# A helical minibinder for a Ner winged helix-turn-helix domain

The target is the DNA-binding domain of a bacterial Ner winged helix-turn-helix protein. Its site is a mainly helical surface where aromatic and small nonpolar side chains lie among charged ones, flanked by loops.

Target sequence: MATLQPPKKDAERRAWIKYQLELRGYNFASIARELGVDRSAPKSVFSKHYPKMERAIAERLGLTAEELWPERYPTGEQITRKRRSRQ

Starting binder, 75 residues: SSIKEEMRKIKEKRLDKILFKGLEILDMMEDGFENEIDKLNISDKEKEELYEKVQKTFLEMGKALHKIRNELLNA

The two are predicted to dock like this:
Amino acid sequence: MATLQPPKKDAERRAWIKYQLELRGYNFASIARELGVDRSAPKSVFSKHYPKMERAIAERLGLTAEELWPERYPTGEQITRKRRSRQ
Amino acid sequence: SSIKEEMRKIKEKRLDKILFKGLEILDMMEDGFENEIDKLNISDKEKEELYEKVQKTFLEMGKALHKIRNELLNA
């Protein structure tokens, strides 16, 4: 598995996630079907906090939702709206 | 770390920036094709077959971008 460091910018991160899912044989339609939601529902994850969908996507990538969207899962030490992760 | 390792890290960051932009362009193109498929007056089964073909094509393009990135990094 290549280094999985998702891009930080929203549009790049969306494209990277889509590519990584497709590489593994998944797509948003199949994830929606497995979760029992409308075919269009997964796209909402890119505009708002959607924990169930975030976890479903992350699991298929071998990551946690926090690793993909760290700005959406603050810790006790980082309850802020940070734009950038540490290197 | 050595100077060579630092130069490689800089090269990798530059190549990844190009790769991520390329993936973004592919995603926009794939979205465009899928939106046009949505508009067709054909059955849902026929649409699904077209979505699969489009997805496979763009996956192969994404793989090609990744392959080029790896070749350039290791050149």
């Amino acid at each position: 598995m290549a280094t999985l460091q998702p891009p930080k910018k929203d549009a790049e991160r969306r494209a990277w996630i889509k590519y990584q899912l497709e590489l593994r044989g998944y797509n948003f339609a199949s994830i929606a079907r497995e979760l029992g939601v409308d075919r269009s529902a997964p796209k909402s994850v890119f505009s708002k906090h959607y924990p169930k969908m975030e976890r479903a996507i992350a699991e298929r990538l071998g990551l946690t939702a926090e690793e993909l969207w760290p700005e959406r899962y603050p810790t006790g030490e980082q309850i802020t709206r940070k734009r950038r992760s540490r290197q | 770390s050595s100077i060579k390792e630092e130069m490689r890290k800089i090269k990798e960051k530059r190549l990844d920036k190009i790769l991520f932009k390329g993936l973004e362009i592919l995603d926009m193109m794939e979205d465009g094709f899928e939106n046009e498929i949505d508009k067709l007056n054909i059955s849902d089964k026929e649409k699904e077959e077209l979505y699969e073909k489009v997805q496979k094509t763009f996956l192969e393009m994404g793989k090609a971008l990744h392959k080029i990135r790896n070749e350039l990094l290791n050149a």

Nothing here is measured in a laboratory: the structures are computed, and each effect is judged by how a prediction model rates the interface.

At the outset, binder helix 1 lays F20 against target P7, E12 and W16, and L23 against target Y19. Its acidic D27, E30 and D31 face target R14 and K18. Helix 2 rests L59 on target Y19, E22 and L23, and pairs E48 with target R39.

Mutations always refer to the binder, and target residues are labelled as such. Each variant is made from, and compared with, the baseline, meaning the best design so far.

## 1. Positions 24, 55 and 59

E24→A, Q55→N and L59→F are together predicted to be tolerated, with no clear gain. Alanine in helix 1 removes an acid from beside target E12 and packs on target A11 and E12. In helix 2, the shorter N55 loses the hydrogen bond to target N27, and F59 keeps target Y19 and E22 but loses target L23. Gains and losses may cancel. The starting design remains the baseline.

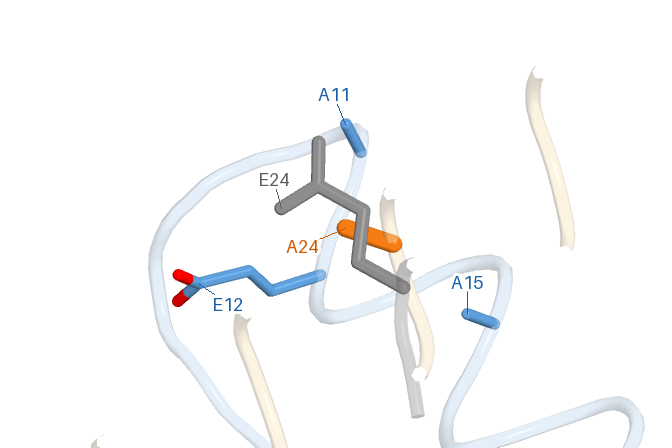
E24→A beside target A11, E12 and A15, with the old side chain in gray, the new one in orange and target residues in blue. The close-ups each come from a single predicted structure, whose polar contacts are dashed; a bond that most other predictions lack is treated as absent in the text.

## 2. Positions 48, 52 and 66

E48→D, E52→D and H66→Q, all in helix 2, are expected to enhance affinity greatly. The contacts do not show why. D48 only grazes target R39, where glutamate formed a salt bridge; position 52 has no stable contact in either form; and Q66 brushes target Y19 much as histidine did. All three enter the baseline.

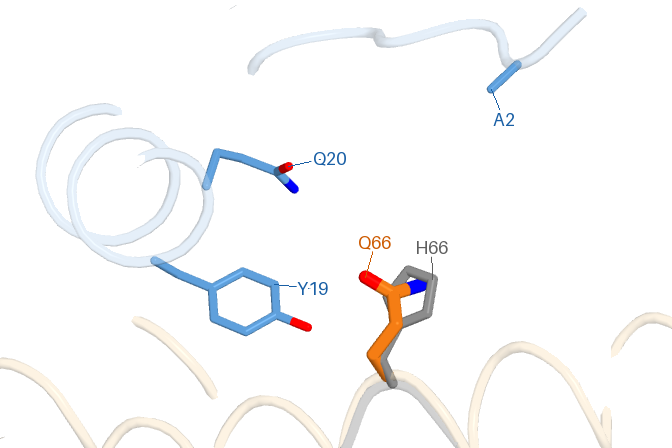
H66→Q with target A2, Y19 and Q20.

## 3. Positions 3, 20, 24 and 55

The combination I3→L, F20→L, E24→A and Q55→N is predicted to be damaging. Position 3 stays out of contact. L20 retains target P7 and W16 but loses target E12, while A24 slips off target A11 and E12. N55 gives up glutamine's hydrogen bonds to target E22 and N27. Smaller side chains may leave the interface underfilled here, and the baseline stands.

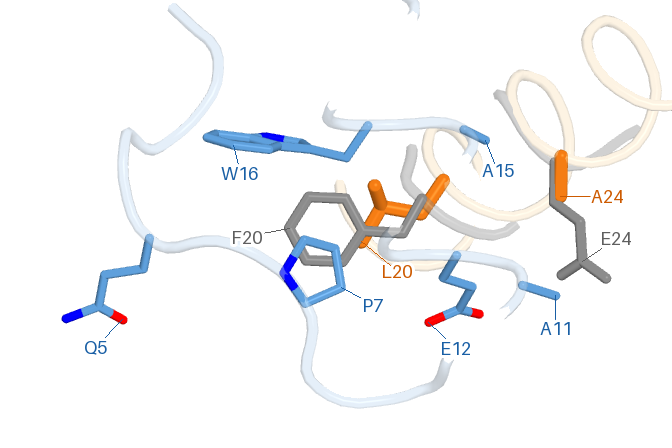
F20→L and E24→A with target Q5, P7, A11, E12, A15 and W16.

## 4. Positions 55, 59 and 66

For Q55→N, L59→F and Q66→H, the predicted effect is strongly negative. The model cannot place the binder reliably, so the new contacts are unknown. All three residues were present in the tolerated variant 1, which suggests that their effect depends on the rest of the sequence. None is kept.

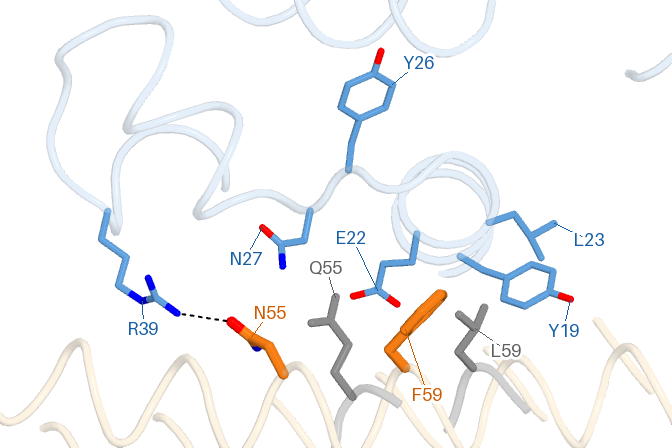
L59→F and Q55→N with target Y19, E22, L23, Y26, N27 and R39.

## 5. Positions 41, 44 and 55

N41→G, D44→K and Q55→N are predicted to be advantageous. Neither loop position 41 nor position 44 in helix 2 has a lasting target contact, before or after. N55 keeps the hydrogen bond to target E22 but drops the one to target N27, and binder E30 no longer lies near the like charge of target E22. Glycine might ease the turn between helices, though no mutation is isolated. This becomes the baseline.

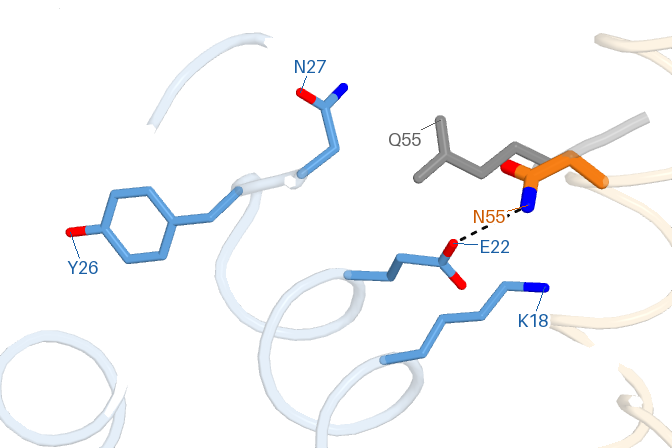
Q55→N with target K18, E22, Y26 and N27.

## 6. Positions 12, 30 and 69

Together, E12→Q, E30→M and R69→E are expected to reduce affinity. Binder positions 12 and 69 have little or no target contact. Neutral M30 cannot maintain the salt bridge to target K18, a plausible cost that new packing by binder F58 on target K18 and Y19 apparently fails to offset. The variant is dropped.

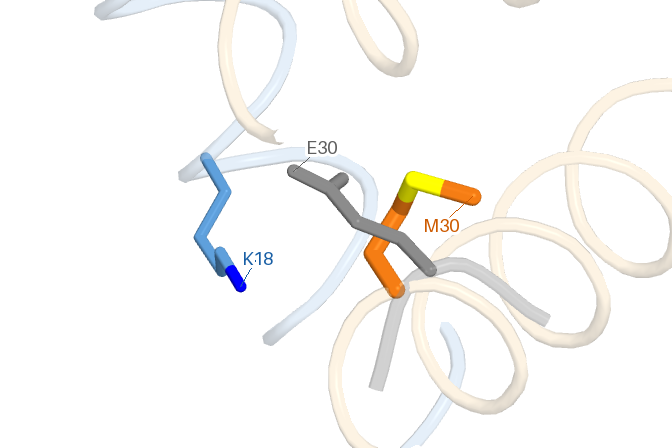
E30→M beside target K18.

## 7. Positions 24, 30 and 59

With E24→V, E30→N and L59→F, a large loss of affinity is predicted. V24 still packs on target A11 and E12, and F59 adds target L23, but N30 merely skims target K18. Binder K21 also loses its salt bridge to target E12, although binder D31 and E34 now pair with target K43. Losing the acid at 30 may again matter, as may valine's poor fit to helices. The baseline is unchanged.

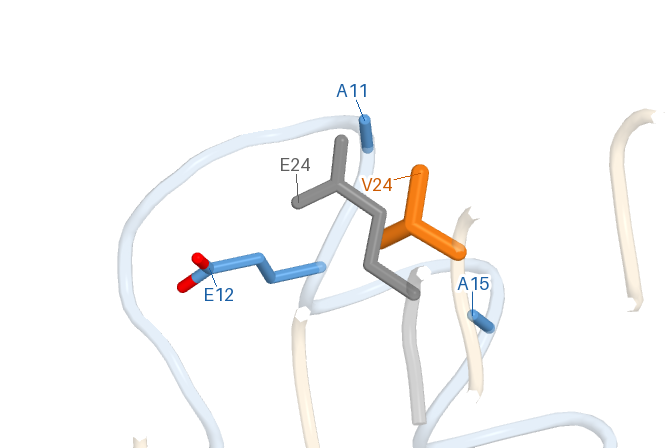
E24→V with target A11, E12 and A15.

## 8. Positions 21, 23 and 63

K21→R, L23→F and K63→E are predicted to be severely damaging. R21 loses the salt bridge to target E12, and E63 leaves target L23. Where leucine lay on target W16 and Y19, binder F23 meets target Y19, E22 and L23, and the whole binder shifts. The ring may be too bulky for the original fit. These mutations are discarded.

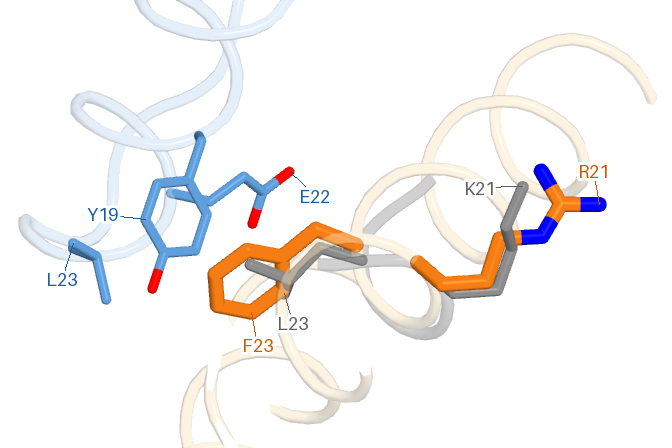
L23→F and K21→R with target Y19, E22 and L23, the old binder superposed on the new pose.

## 9. Positions 20 and 59

The predicted effect of F20→W with L59→F is strongly negative. W20 covers the same target P7, E12 and W16, and F59 extends to target L23. Nearby, binder K21 and E24 lose touch with target E12, and binder L23 with target W16. The larger indole might displace its neighbours, but the contacts do not settle the cause. The baseline holds.

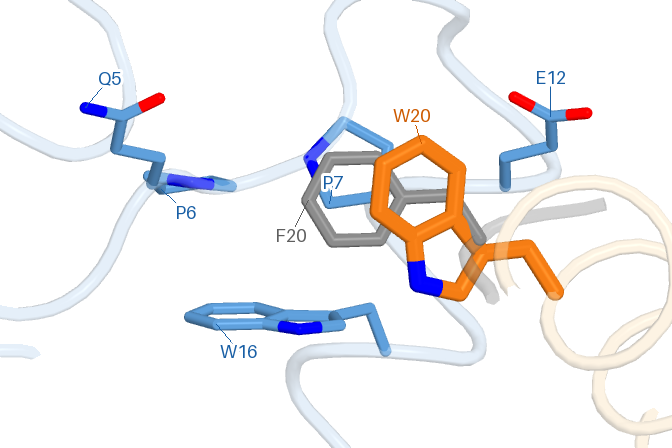
F20→W with target Q5, P6, P7, E12 and W16.

## 10. Positions 23, 24, 55 and 59

L23→Q, E24→F, N55→F and L59→N are expected to reduce affinity sharply. No dependable binding geometry emerges. Polar amides replace the leucines that covered target Y19, while large rings replace side chains beside target A11, E12 and E22. Swapping polar and nonpolar character probably mismatches the surfaces, and nothing is retained.

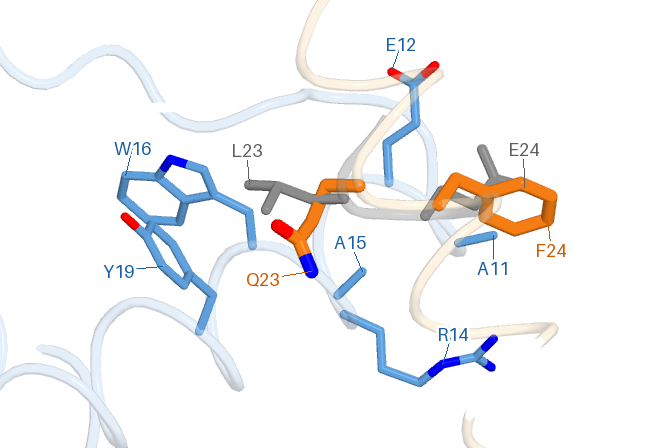
E24→F and L23→Q with target A11, E12, R14, A15, W16 and Y19, the variant overlaid on the earlier pose.

## 11. Positions 20, 21, 55 and 63

For F20→R, K21→R, N55→D and K63→Y, the prediction is heavily damaging. The binder's placement is again uncertain. On the old pose, R20 would bring a charge against target P7 and W16, and D55 would replace a hydrogen-bond donor with an acid facing target E22. Either could be costly. The baseline stays.

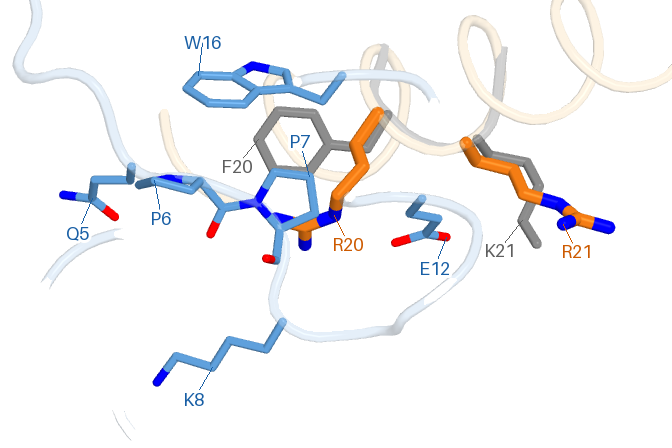
F20→R and K21→R with target Q5, P6, P7, K8, E12 and W16, the variant overlaid on the earlier pose.

## 12. Positions 13 and 27

K13→N and D27→F, both in helix 1, have a strongly negative predicted effect. Position 13 remains clear of the target. F27 packs on target A15, K18 and Y19, but forfeits aspartate's salt bridges to target R14 and K18. This basic patch appears to need a countercharge more than added bulk. Neither mutation is kept.

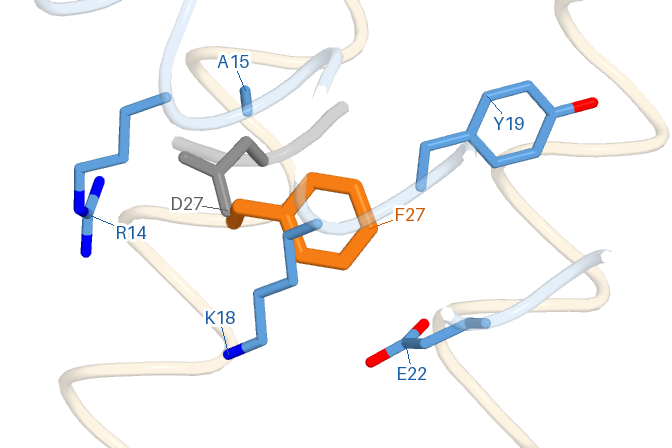
D27→F with target R14, A15, K18, Y19 and E22.

## 13. Positions 24, 51, 59 and 62

E24→A, Y51→K, L59→F and G62→M are expected to enhance affinity. A24 keeps its packing without placing an acid near target E12, and K51 only brushes target R39. F59 adds target L23, while M62 lies on target Y19, which glycine scarcely reached. Binder D31 and E34 pair with target K43. Since F59 also appears in poorer variants, fuller cover by M62 is a plausible contributor, though untested alone. All four join the baseline.

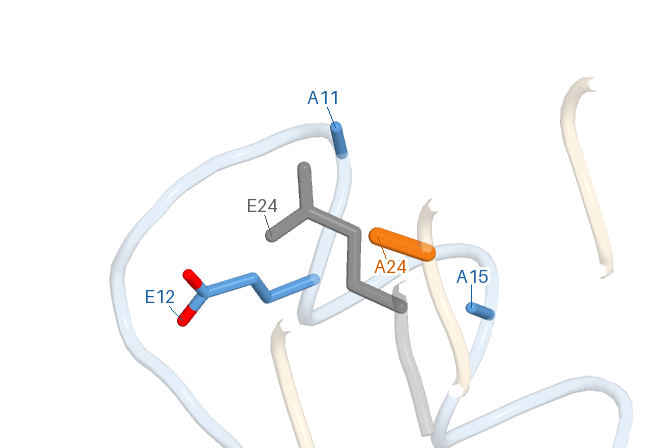
E24→A with target A11, E12 and A15.

## 14. Positions 19 and 28

L19→F with M28→K in helix 1 is predicted to be advantageous. Binder F19 reaches target Y19, with which leucine had no stable contact, and binder Q66 gains a hydrogen bond to the same tyrosine. Position 28 stays away from the target, so closer enclosure of that ring is the likelier explanation. Both mutations are carried forward.

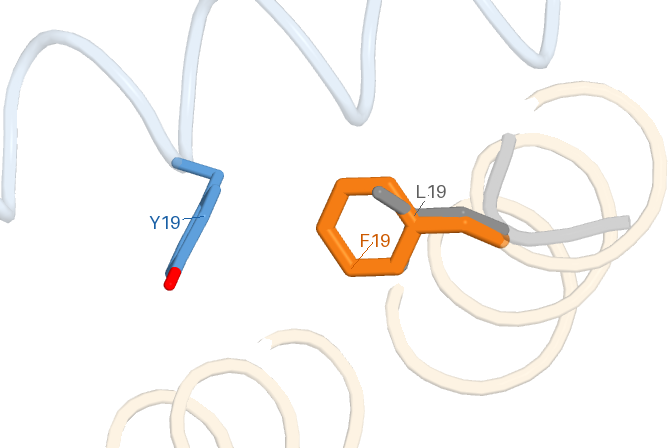
Binder L19→F beside target Y19.

## 15. Positions 20, 59, 62 and 63

F20→L, F59→L, M62→E and K63→L are expected to reduce affinity greatly. L20 keeps phenylalanine's partners, but L59 and L63 largely withdraw from target Y19 and L23. E62 forms a salt bridge with target K18, yet also approaches acidic target E22. Thinner nonpolar cover and charge repulsion may both contribute. The baseline is retained.

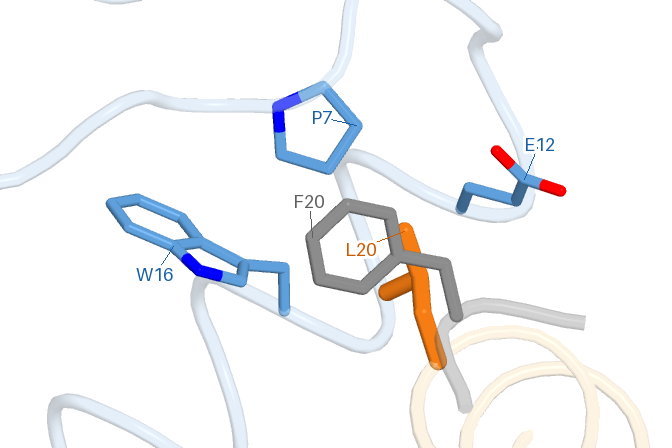
F20→L with target P7, E12 and W16.

## 16. Positions 19 and 23

The pair F19→K and L23→T is predicted to be very damaging. The model finds no convincing arrangement of the complex. Both original side chains packed on target Y19, and a charged lysine and a short, polar threonine are probably poor substitutes against an aromatic ring. Neither is adopted.

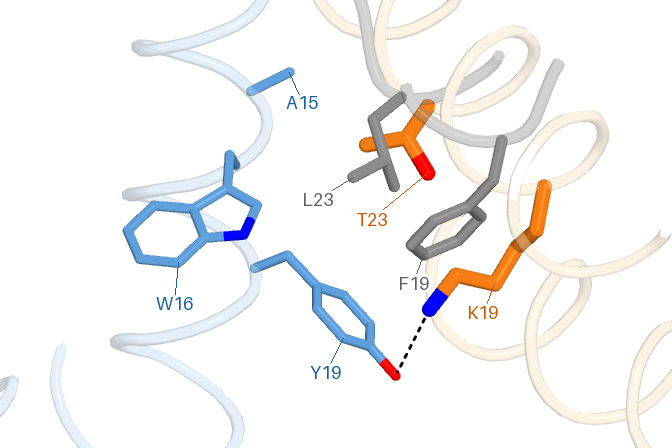
L23→T and F19→K with target A15, W16 and Y19.

## 17. Positions 48, 52 and 66

D48→Q, D52→Y and Q66→I give a strongly negative predicted effect. In the current baseline both aspartates form salt bridges with target R39, which their neutral replacements lose. I66 packs on target Y19, E22 and L23, but cannot hydrogen-bond to the tyrosine, and binder N55 loses its bond to target E22. The extra packing seems a poor trade for these polar links, and the baseline stands.

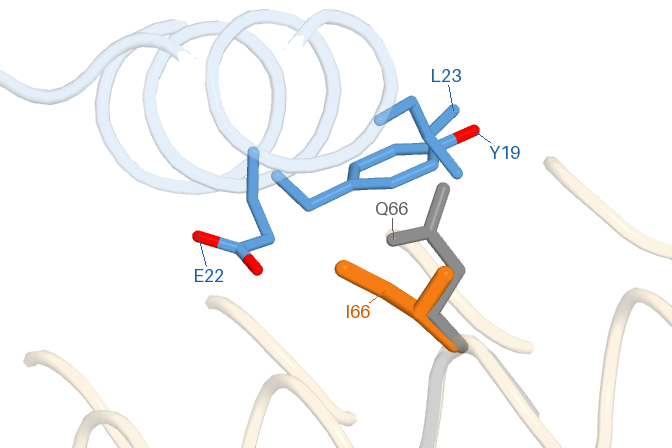
Q66→I with target Y19, E22 and L23, the old binder superposed on the new pose.

## 18. Positions 23, 30, 55 and 66

L23→M, E30→A, N55→A and Q66→E are expected to reduce affinity. M23 spreads onto target A15 and W16, though binder F19 loses target Y19. E66 preserves the hydrogen bond to that tyrosine. The alanines give up the salt bridge to target K18 and the hydrogen bond to target E22, which may explain the decline. The variant is set aside.

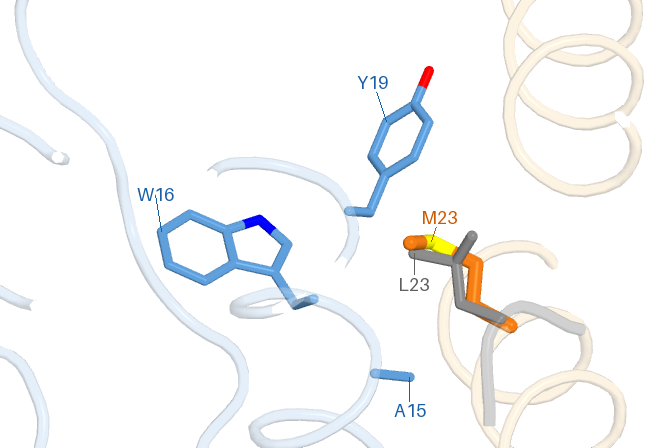
L23→M with target A15, W16 and Y19.

## 19. Positions 20, 23, 51 and 59

F20→I, L23→Y, K51→L and F59→Y are predicted to be severely damaging. The binder moves: I20 leaves target P7 and E12, and Y59 leaves target Y19 and L23. Y23 stays on target Y19, and position 51 remains marginal. As in variant 8, a ring at 23 accompanies a shifted pose, hinting at crowding. The baseline is unchanged.

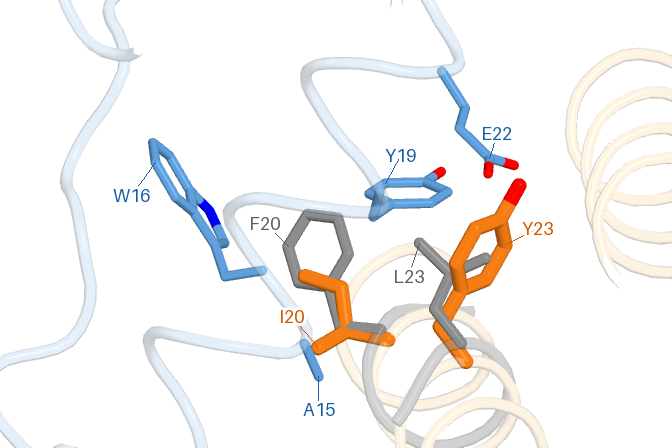
F20→I and L23→Y with target A15, W16, Y19 and E22, the old binder superposed on the new pose.

## The resulting design

The best design is variant 14, which combines the mutations of variants 2, 5, 13 and 14. Its interface is modelled with confidence, and its predicted affinity is far better than that of the start.

Final sequence: SSIKEEMRKIKEKRLDKIFFKGLAILDKMEDGFENEIDKLGISKKEKDELKDKVNKTFFEMMKALQKIRNELLNA

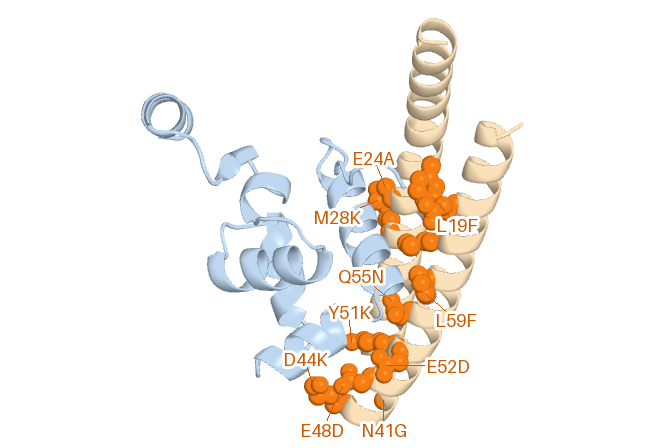
The whole final complex, with the target in pale blue, the binder in pale orange and side chains that differ from the start as orange spheres.

## What the target wants

Because every variant changes several residues, preferences at single positions are inferences.

The predictions favor enclosing target Y19 from both helices, with nonpolar F19, L23, F59 and M62, the chain of K63, and a hydrogen-bonding residue such as Q66. Beside this cluster, they favor phenylalanine at 20 against target P7 and W16, with small, neutral A24 accommodated near target A11 and E12.

Around that core, they favor acids facing the target's basic residues: D27, E30, D31 and E34 toward target R14, K18 and K43, and D48 and D52 toward target R39. Acidic target E22 suits a neutral hydrogen-bond donor such as N55.

They disfavor combinations that put charged or small polar groups in the nonpolar core, rings at 23 or 27, or an acid beside target E22. They also disfavor replacing F20, or giving up the acids that face the target's basic residues, even in return for more packing.